Biochemist: This site on the DUF1667 domain-containing protein sets the hydroxyls and backbone groups of a strand beside hydrophobic side chains and several positive charges. How does a binder cover such a surface while compensating polar groups for the water they lose?

The target sequence is: MNEATKKTLTCIVCPMGCQIEVTLDHDGKVTGITGNTCKRGYDYAQNEFTNPTRTLTSTVRIKSETDKLLPVRTAKPIPKPKLFEAMKVINEIDVTAPVKIGDVIRSDFMEPGVDLIAAKTIEK

The starting minibinder, 65 residues long, is: SEEEILEVIAEIAKKYSPEDNKQYNEYLLKVLTGEMSAEKLLEIAKENPDNPEEFKKEVEKVLES

In silico complex, binder last:
């Protein structure tokens, strides 16, 4: 008989870092969640194995007097499977100061309506 | 968390050559996928503020475990 698969993850929703055990059936469906201390941790664990999304936070190269790298992030979470392709695109981006926090670096980044934006202001 | 990742980026930006950006983004990707904790990466970055080679060496040790 195929056994239920159990996986452990650390909850990232809050500083407590709860160790959550997730039970998956043979088809990869979540059948059980234990170890969470709050509903947000429960929802996090369930979403991780069904429709995982992440806000991508990363760096691009910047031409600037004060900084060599610009922090960037997606304005909304993107599907976890797209993170690898997203990072490949990010690695090819170069920007030039000045930039302001919130400036759109790339529009419709990996998802329609989701922008890659500057996470820091770099004046010069 | 996003806050911890931004702190890692701030430490990396203090050290850095833009030519290493691809490798730093590989580490950040491992954090985003859960293969490494943001807290651990930040700790290594703070302990190696002016030594990018030692930073990379210590991160690779964690990834090997």
């Amino acid at each position: 008989m195929n056994e239920a698969t159990k996986k452990t993850l650390t909850c990232i929703v809050c500083p407590m870092g709860c160790q959550i055990e997730v039970t998956l059936d043979h088809d990869g469906k979540v059948t059980g969640i234990t170890g969470n201390t709050c509903k947000r941790g429960y929802d996090y664990a369930q979403n991780e194995f069904t429709n995982p999304t992440r806000t991508l936070t990363s760096t691009v190269r910047i031409k600037s007097e004060t900084d060599k790298l610009l922090p960037v992030r997606t304005a909304k979470p993107i599907p976890k499977p797209k993170l690898f392709e997203a990072m490949k695109v990010i690695n090819e981006i170069d920007v030039t100061a000045p930039v302001k926090i919130g400036d759109v670096i790339r529009s419709d980044f990996m998802e329609p309506g989701v922008d890659l934006i500057a996470a820091k202001t770099i004046e010069k | 968390s996003e806050e911890e990742i931004l702190e890692v980026i701030a430490e990396i930006a203090k050290k850095y050559s833009p030519e290493d950006n691809k490798q730093y983004n590989e580490y950040l990707l491992k954090v985003l996928t859960g293969e490494m904790s943001a807290e651990k990466l930040l700790e290594i970055a703070k302990e190696n503020p002016d030594n990018p080679e030692e930073f990379k060496k210590e991160v690779e040790k964690v990834l090997e475990s």

Structural biologist: Every structure and effect on binding described here is predicted by computation, not measured. At the start, the binder's first helix lies against target Thr57 to Thr59. Its second helix supplies hydrogen bonds through Asn21 and Asn25, and hydrophobic contacts through Leu28, Leu29 and Leu32. Each round makes substitutions in the working design, the best binder so far.

Biochemist: What does K22N do?

Structural biologist: Predicted stability is about the same. Lysine and asparagine both rest against target Asn91 from helix 2, so that contact apparently needs no charge. Lys22 stays.

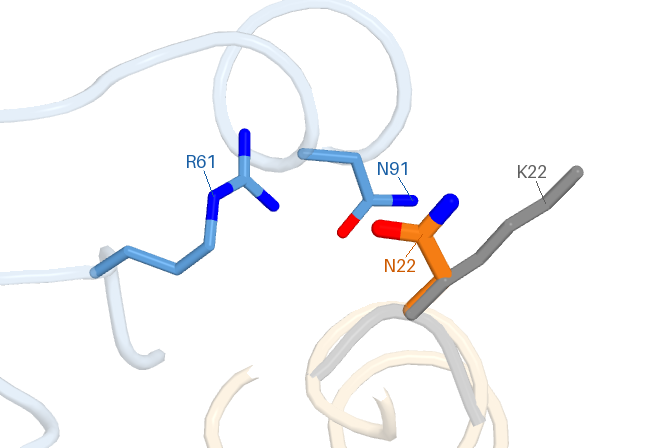
K22N, with the old side chain in gray, the new one in orange, and target Arg61 and Asn91 in blue. The close-ups each come from a single predicted structure, whose polar contacts are dashed; the text goes by what most predictions agree on, which may be fewer bonds.

Biochemist: And I5Q, P18Y and N25Y together?

Structural biologist: They are predicted to destabilize the complex greatly, leaving no reliable binding arrangement. Binder Ile5 normally meets target Thr57, and Pro18 meets target Arg61 and Lys68, while Asn25 hydrogen-bonds to target Ser58, Thr59 and Asn91. Tyrosine may be too bulky for that network, though any of the three could contribute.

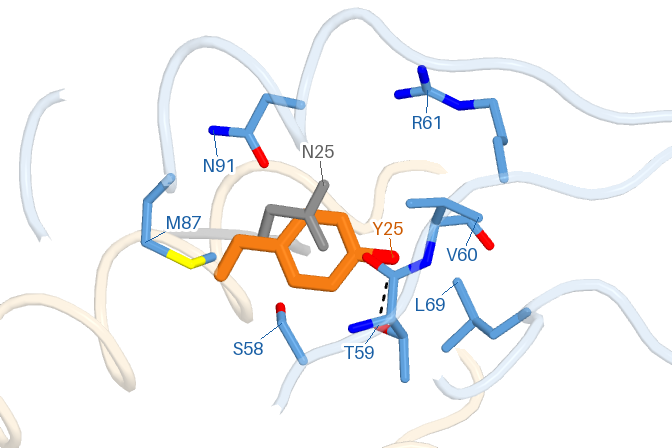
N25Y beside target Ser58, Thr59, Met87 and Asn91.

Biochemist: What about L6I, N21Q and Y24F?

Structural biologist: The modelled complex is about as stable as before, so none is kept. Gln21 hydrogen-bonds to target Arg61 and the Thr59 backbone, and Phe24 settles against target Thr59, but Ile6 only grazes target Thr57. Gains and losses may cancel.

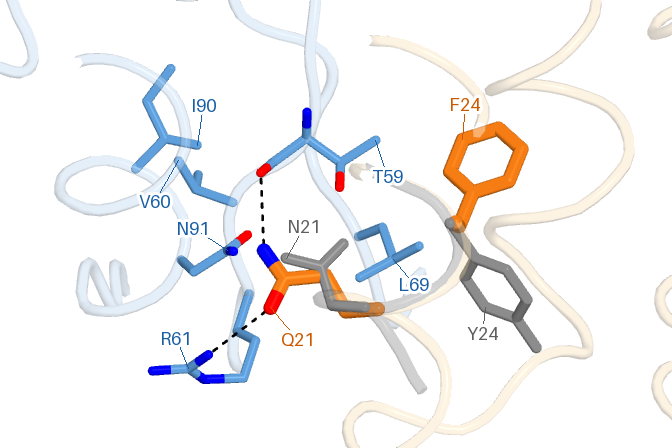
N21Q and Y24F near target Thr59, Arg61 and Leu69.

Biochemist: How do Y16Q, N25L and T33Q fare?

Structural biologist: Severe destabilization is predicted, and the binder cannot be placed with confidence. Leucine cannot form the side-chain hydrogen bonds of Asn25, which is one plausible cause. The round also disturbs Tyr16, normally on target Leu69, and Thr33, normally on target Lys80 and Phe84.

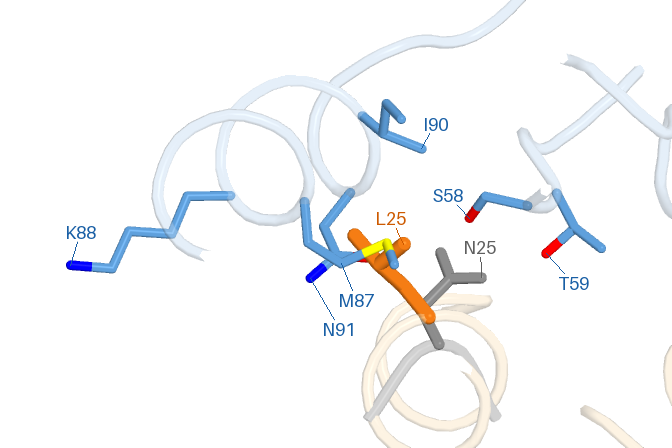
N25L laid onto the working design's pose, near target Ser58, Thr59 and Asn91.

Biochemist: What happens with Y16M and N21K?

Structural biologist: The pair is predicted to destabilize the complex. In the binder's loop, Met16 loses tyrosine's contact with target Leu69. Lys21 exchanges the hydrogen bond to target Thr59 for one to the Asn91 backbone, perhaps a poorer anchor.

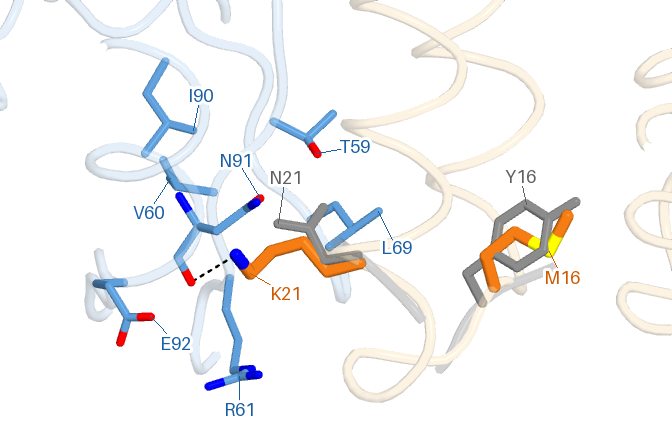
N21K and Y16M with target Thr59, Val60, Leu69 and Asn91.

Biochemist: And L6H alone?

Structural biologist: It lowers the predicted stability. His6, in helix 1, hardly reaches target Thr57, and binder Asn21 comes away from target Arg61. Isoleucine also loosens the Thr57 contact, in a neutral round, so histidine's polarity or shape may be the trouble.

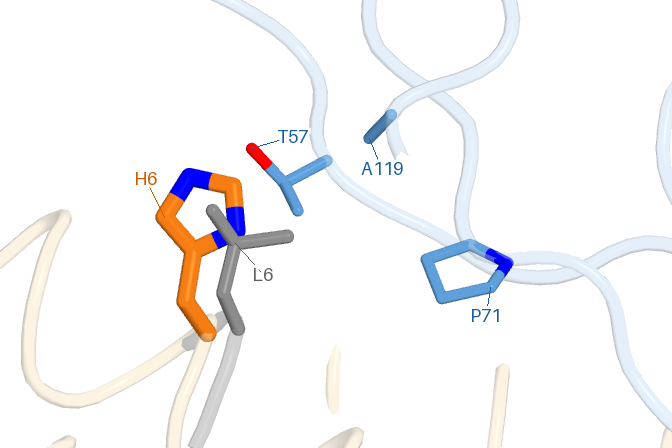
L6H near target Thr57, Pro71 and Ala119.

Biochemist: What comes of combining Y16M, N21Q and Y24L?

Structural biologist: This set is predicted to stabilize the complex, and all three enter the working design. Gln21, one methylene longer than asparagine, bridges target Arg61 and the Thr59 backbone. Met16 holds target Leu69, now joined by binder Ala13, while Leu24 only skims the surface. Binder Lys22 gains a salt bridge to target Glu92, though it also approaches the positive Arg61. No single substitution can take the credit.

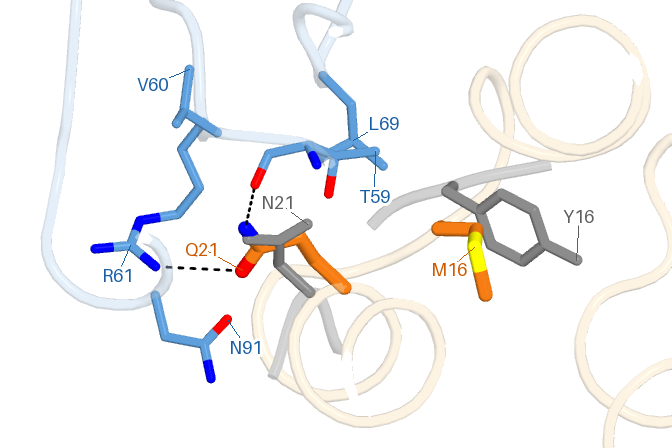
N21Q and Y16M beside target Thr59, Arg61 and Leu69.

Biochemist: What of L42K with K56F?

Structural biologist: The prediction is a more stable complex, and both are carried forward. These positions, in helices 3 and 4, make no lasting target contact before or after. Elsewhere, binder Glu2 gains a hydrogen bond to target Thr55, Pro18 meets target Lys68, and Lys22 leaves both its charged neighbors. An effect through the binder's fold is possible, but the contacts do not establish it.

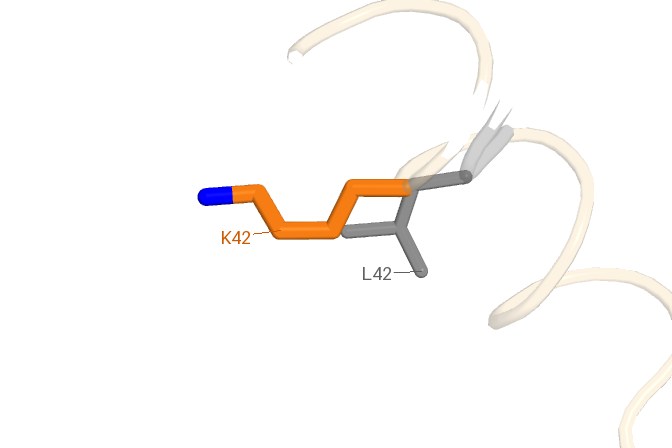
L42K, with no target residue close enough to draw.

Biochemist: How about K14N, M16F and P18D?

Structural biologist: Together they are expected to destabilize the complex. Binder Phe16 and Ala13 both slip from target Leu69, and Asp18 keeps target Arg61 but loses Lys68, despite its complementary charge. Position 14 stays peripheral. Poorer coverage of Leu69 may contribute.

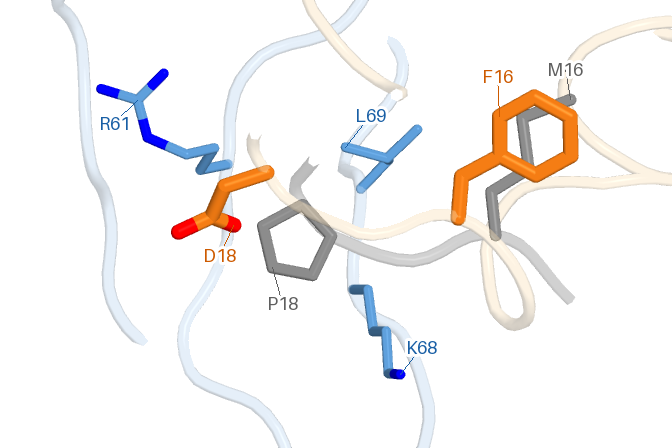
P18D and M16F near target Arg61, Lys68 and Leu69.

Biochemist: What does P18L do by itself?

Structural biologist: The computed complex is destabilized. Leu18 touches target Arg61 but no longer Lys68, and binder Lys14 comes near the like charge of target Lys120. Proline's rigid ring may help position the start of helix 2.

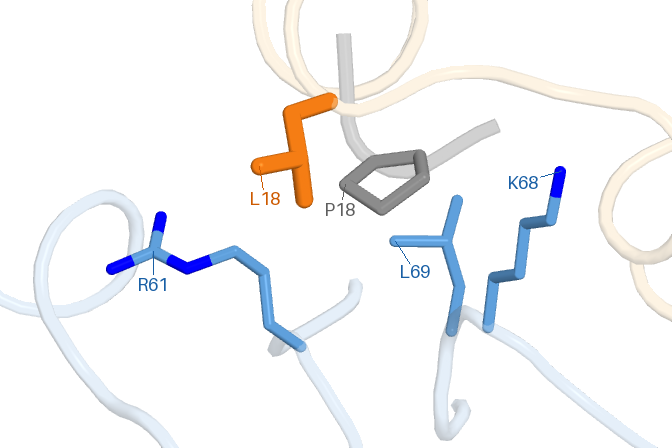
P18L beside target Arg61, Lys68 and Leu69.

Biochemist: And L6Q, S17W and N25S?

Structural biologist: Destabilization is the prediction. Ser25 still hydrogen-bonds to target Asn91 but loses Ser58 and Thr59, probably because one hydroxyl cannot replace an amide. Gln6 gives up most of leucine's contact with target Thr57, Arg73 and Ala119. Trp17 reaches target Lys68 without rescuing the set.

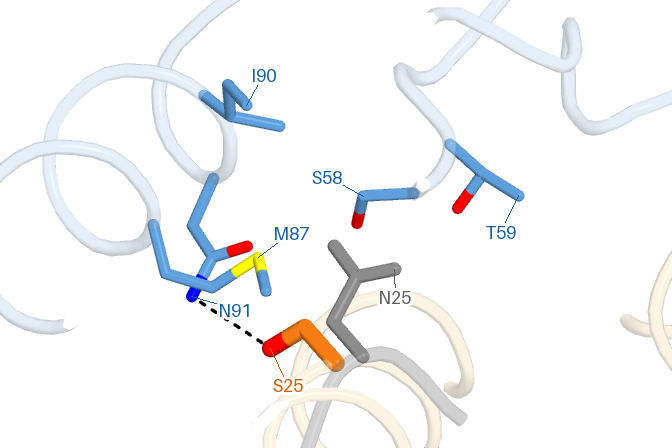
N25S among target Ser58, Thr59, Met87 and Asn91.

Biochemist: Where do E2N, L24S and L32G lead?

Structural biologist: To a less stable predicted complex. Asn2 loses glutamate's salt bridge with target Arg73 and its hydrogen bond to Thr55. Gly32 has no side chain to cover target Leu56 and Leu83, and its backbone hydrogen bond to Arg54 disappears. Ser24 makes no persistent contact. These losses cannot be weighed separately.

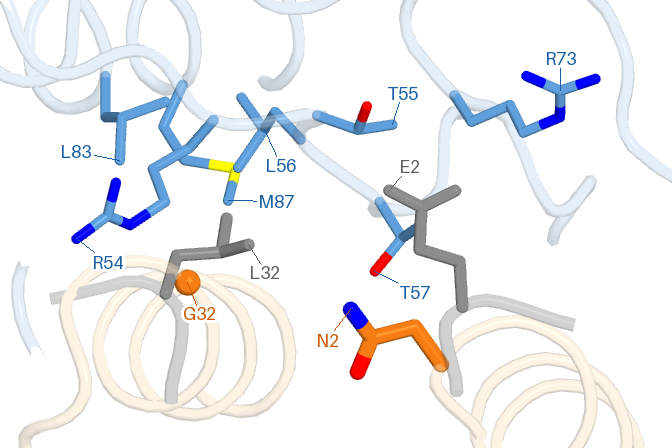
L32G and E2N with target Arg54, Thr55, Leu56, Arg73 and Leu83.

Biochemist: What about K14Y and M16F?

Structural biologist: They are predicted to destabilize the complex. Tyr14 gains contact with target Asp67, but Phe16 again only brushes target Leu69. Flexible methionine may fit there better than a ring, although M16F is not isolated in either round.

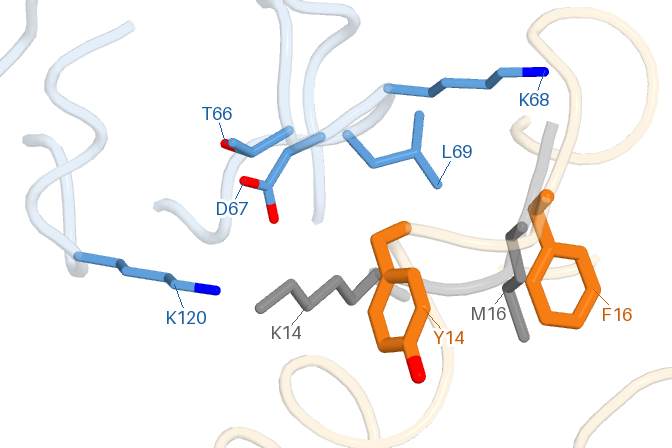
K14Y and M16F near target Asp67, Lys68 and Leu69.

Biochemist: How does the design respond to I9H and T33N?

Structural biologist: The complex is strongly destabilized in the prediction, with no dependable docking geometry. In the working design, Ile9 lies against target Pro71 and Thr33 against target Lys80. A polar ring may suit the nonpolar proline poorly, but either substitution could be responsible.

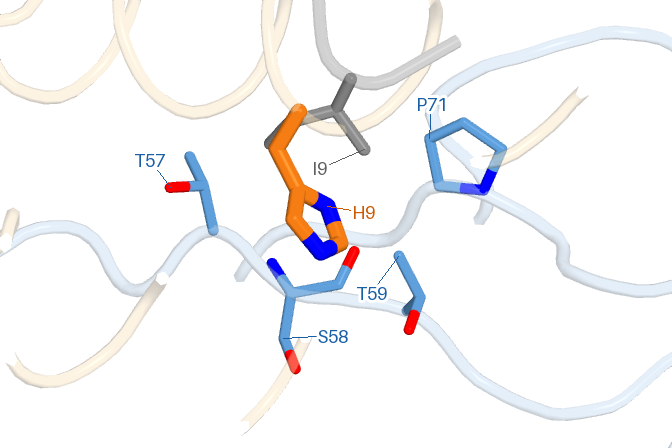
I9H laid onto the working design's pose, near target Thr57, Thr59 and Pro71.

Biochemist: And Q21H?

Structural biologist: Histidine is predicted to destabilize the complex. It touches more of the target, adding Val60 and Asn91, and hydrogen-bonds to Thr59, yet loses glutamine's hydrogen bond to Arg61. Binder Glu2 also leaves target Thr55. Specific polar partners seem to matter more here than broader contact.

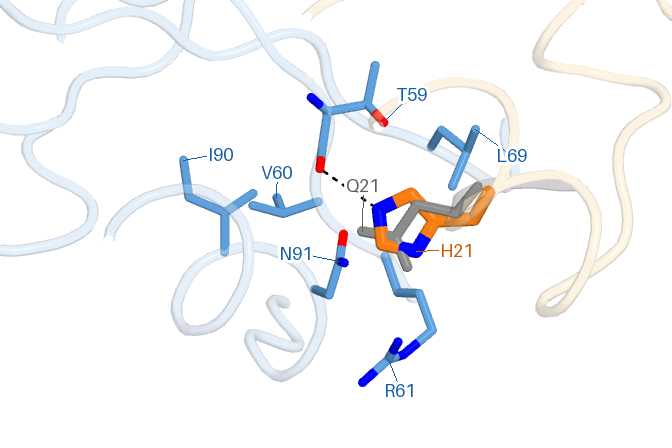
Q21H among target Thr59, Val60, Arg61 and Asn91.

Biochemist: What follows from A13Y with L24N?

Structural biologist: A large drop in predicted stability. Tyr13 keeps alanine's contact with target Leu69 and adds Pro71, Asn24 remains marginal, and binder Pro18 loses target Lys68. Those changes hardly explain so large an effect. Crowding by tyrosine or the loss of leucine's hydrophobic bulk might.

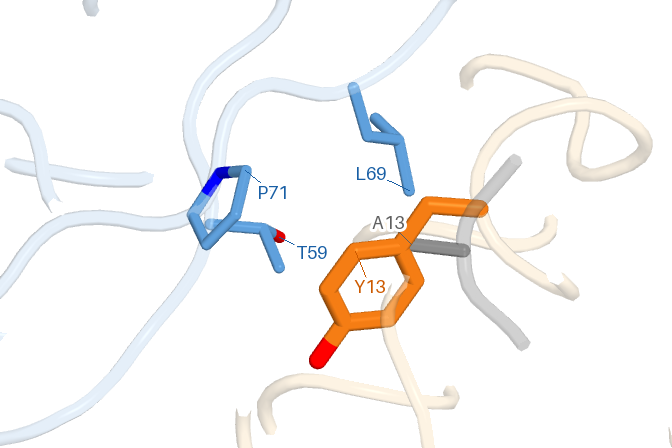
A13Y beside target Thr59, Leu69 and Pro71.

Biochemist: What does P49A do?

Structural biologist: It is predicted to stabilize the complex and joins the working design. Neither proline nor alanine at this loop position engages the target consistently, and the only contact change is binder Ile9 leaving target Pro71. The interface offers no explanation.

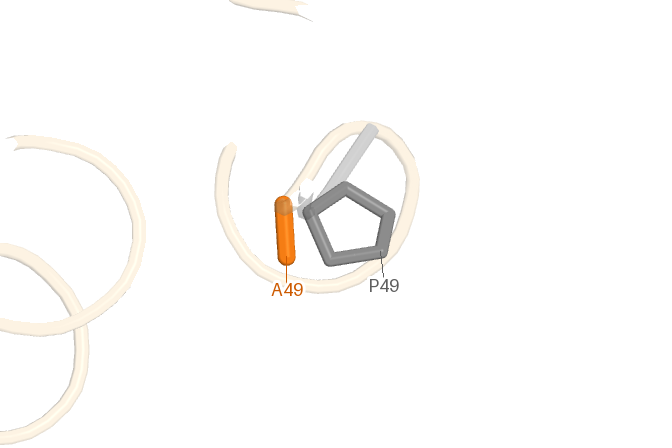
P49A, with no target residue near enough to show.

Biochemist: How about Q21V and K22R?

Structural biologist: The modelled complex is destabilized. Val21 touches target Arg61 and Leu69 but cannot reproduce glutamine's hydrogen bonds, a likely cost. Arg22 forms a salt bridge with target Glu92 while bringing positive charge close to Arg61.

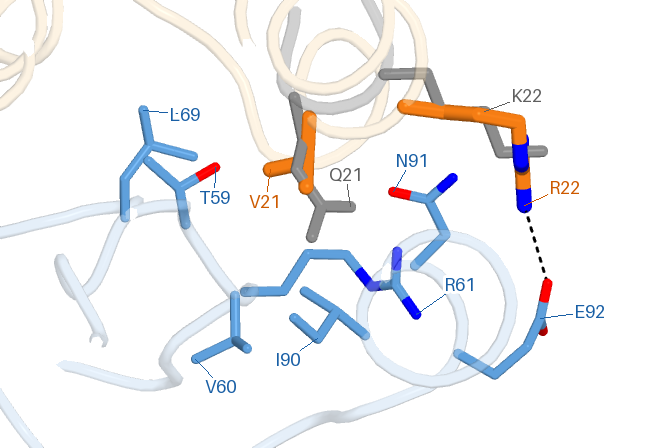
Q21V and K22R near target Thr59, Arg61, Asn91 and Glu92.

Biochemist: And E47K with V62A?

Structural biologist: Predicted stability is essentially unchanged, and neither is kept. Both positions, in binder helices 3 and 4, lack steady contact with the target before and after.

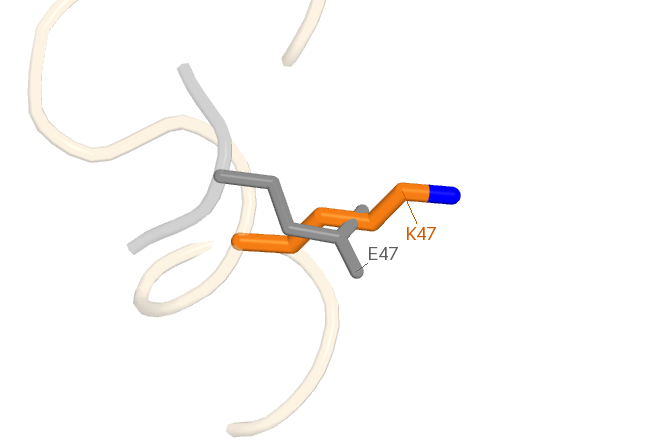
E47K, with no target residue within drawing distance.

Biochemist: Which design comes out best overall?

Structural biologist: The one carrying Y16M, N21Q, Y24L, L42K, P49A and K56F. Its complex is predicted to be far more stable than the starting one, with a confidently modelled interface.

Its sequence is: SEEEILEVIAEIAKKMSPEDQKQLNEYLLKVLTGEMSAEKLKEIAKENADNPEEFFKEVEKVLES

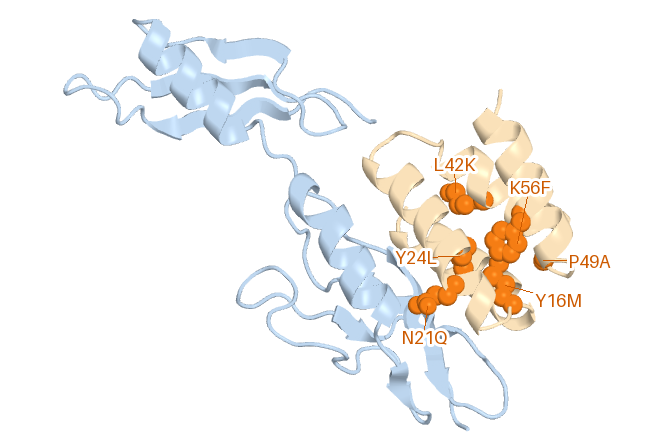
The whole final complex, with the target in pale blue, the binder in pale orange, and side chains that differ from the start as orange spheres.

Biochemist: So what does this target want from a binder?

Structural biologist: The predictions favor two amides at the center of helix 2. Gln21 links target Arg61 to the Thr59 backbone, and Asn25 links target Ser58, Thr59 and Asn91. Amides both donate and accept hydrogen bonds, which suits this polar strand.

Around them, the predictions favor nonpolar binder side chains: Leu6 on target Thr57, small Ala13 and flexible Met16 on target Leu69, and Pro18 against target Arg61 and Lys68. Farther along, binder Leu29 and Leu32 cover the target's Leu56, Leu83, Phe84 and Met87, although Leu29 is never varied. Positions away from the interface also count, for reasons the contacts leave open.

The clearest things to avoid, each predicted to destabilize on its own, are histidine at binder position 6 or 21 and leucine at 18. Replacing Asn25, putting a ring at 9 or 13, using phenylalanine at 16 and trimming Leu32 to glycine also look unfavorable, though that evidence comes only from combined substitutions.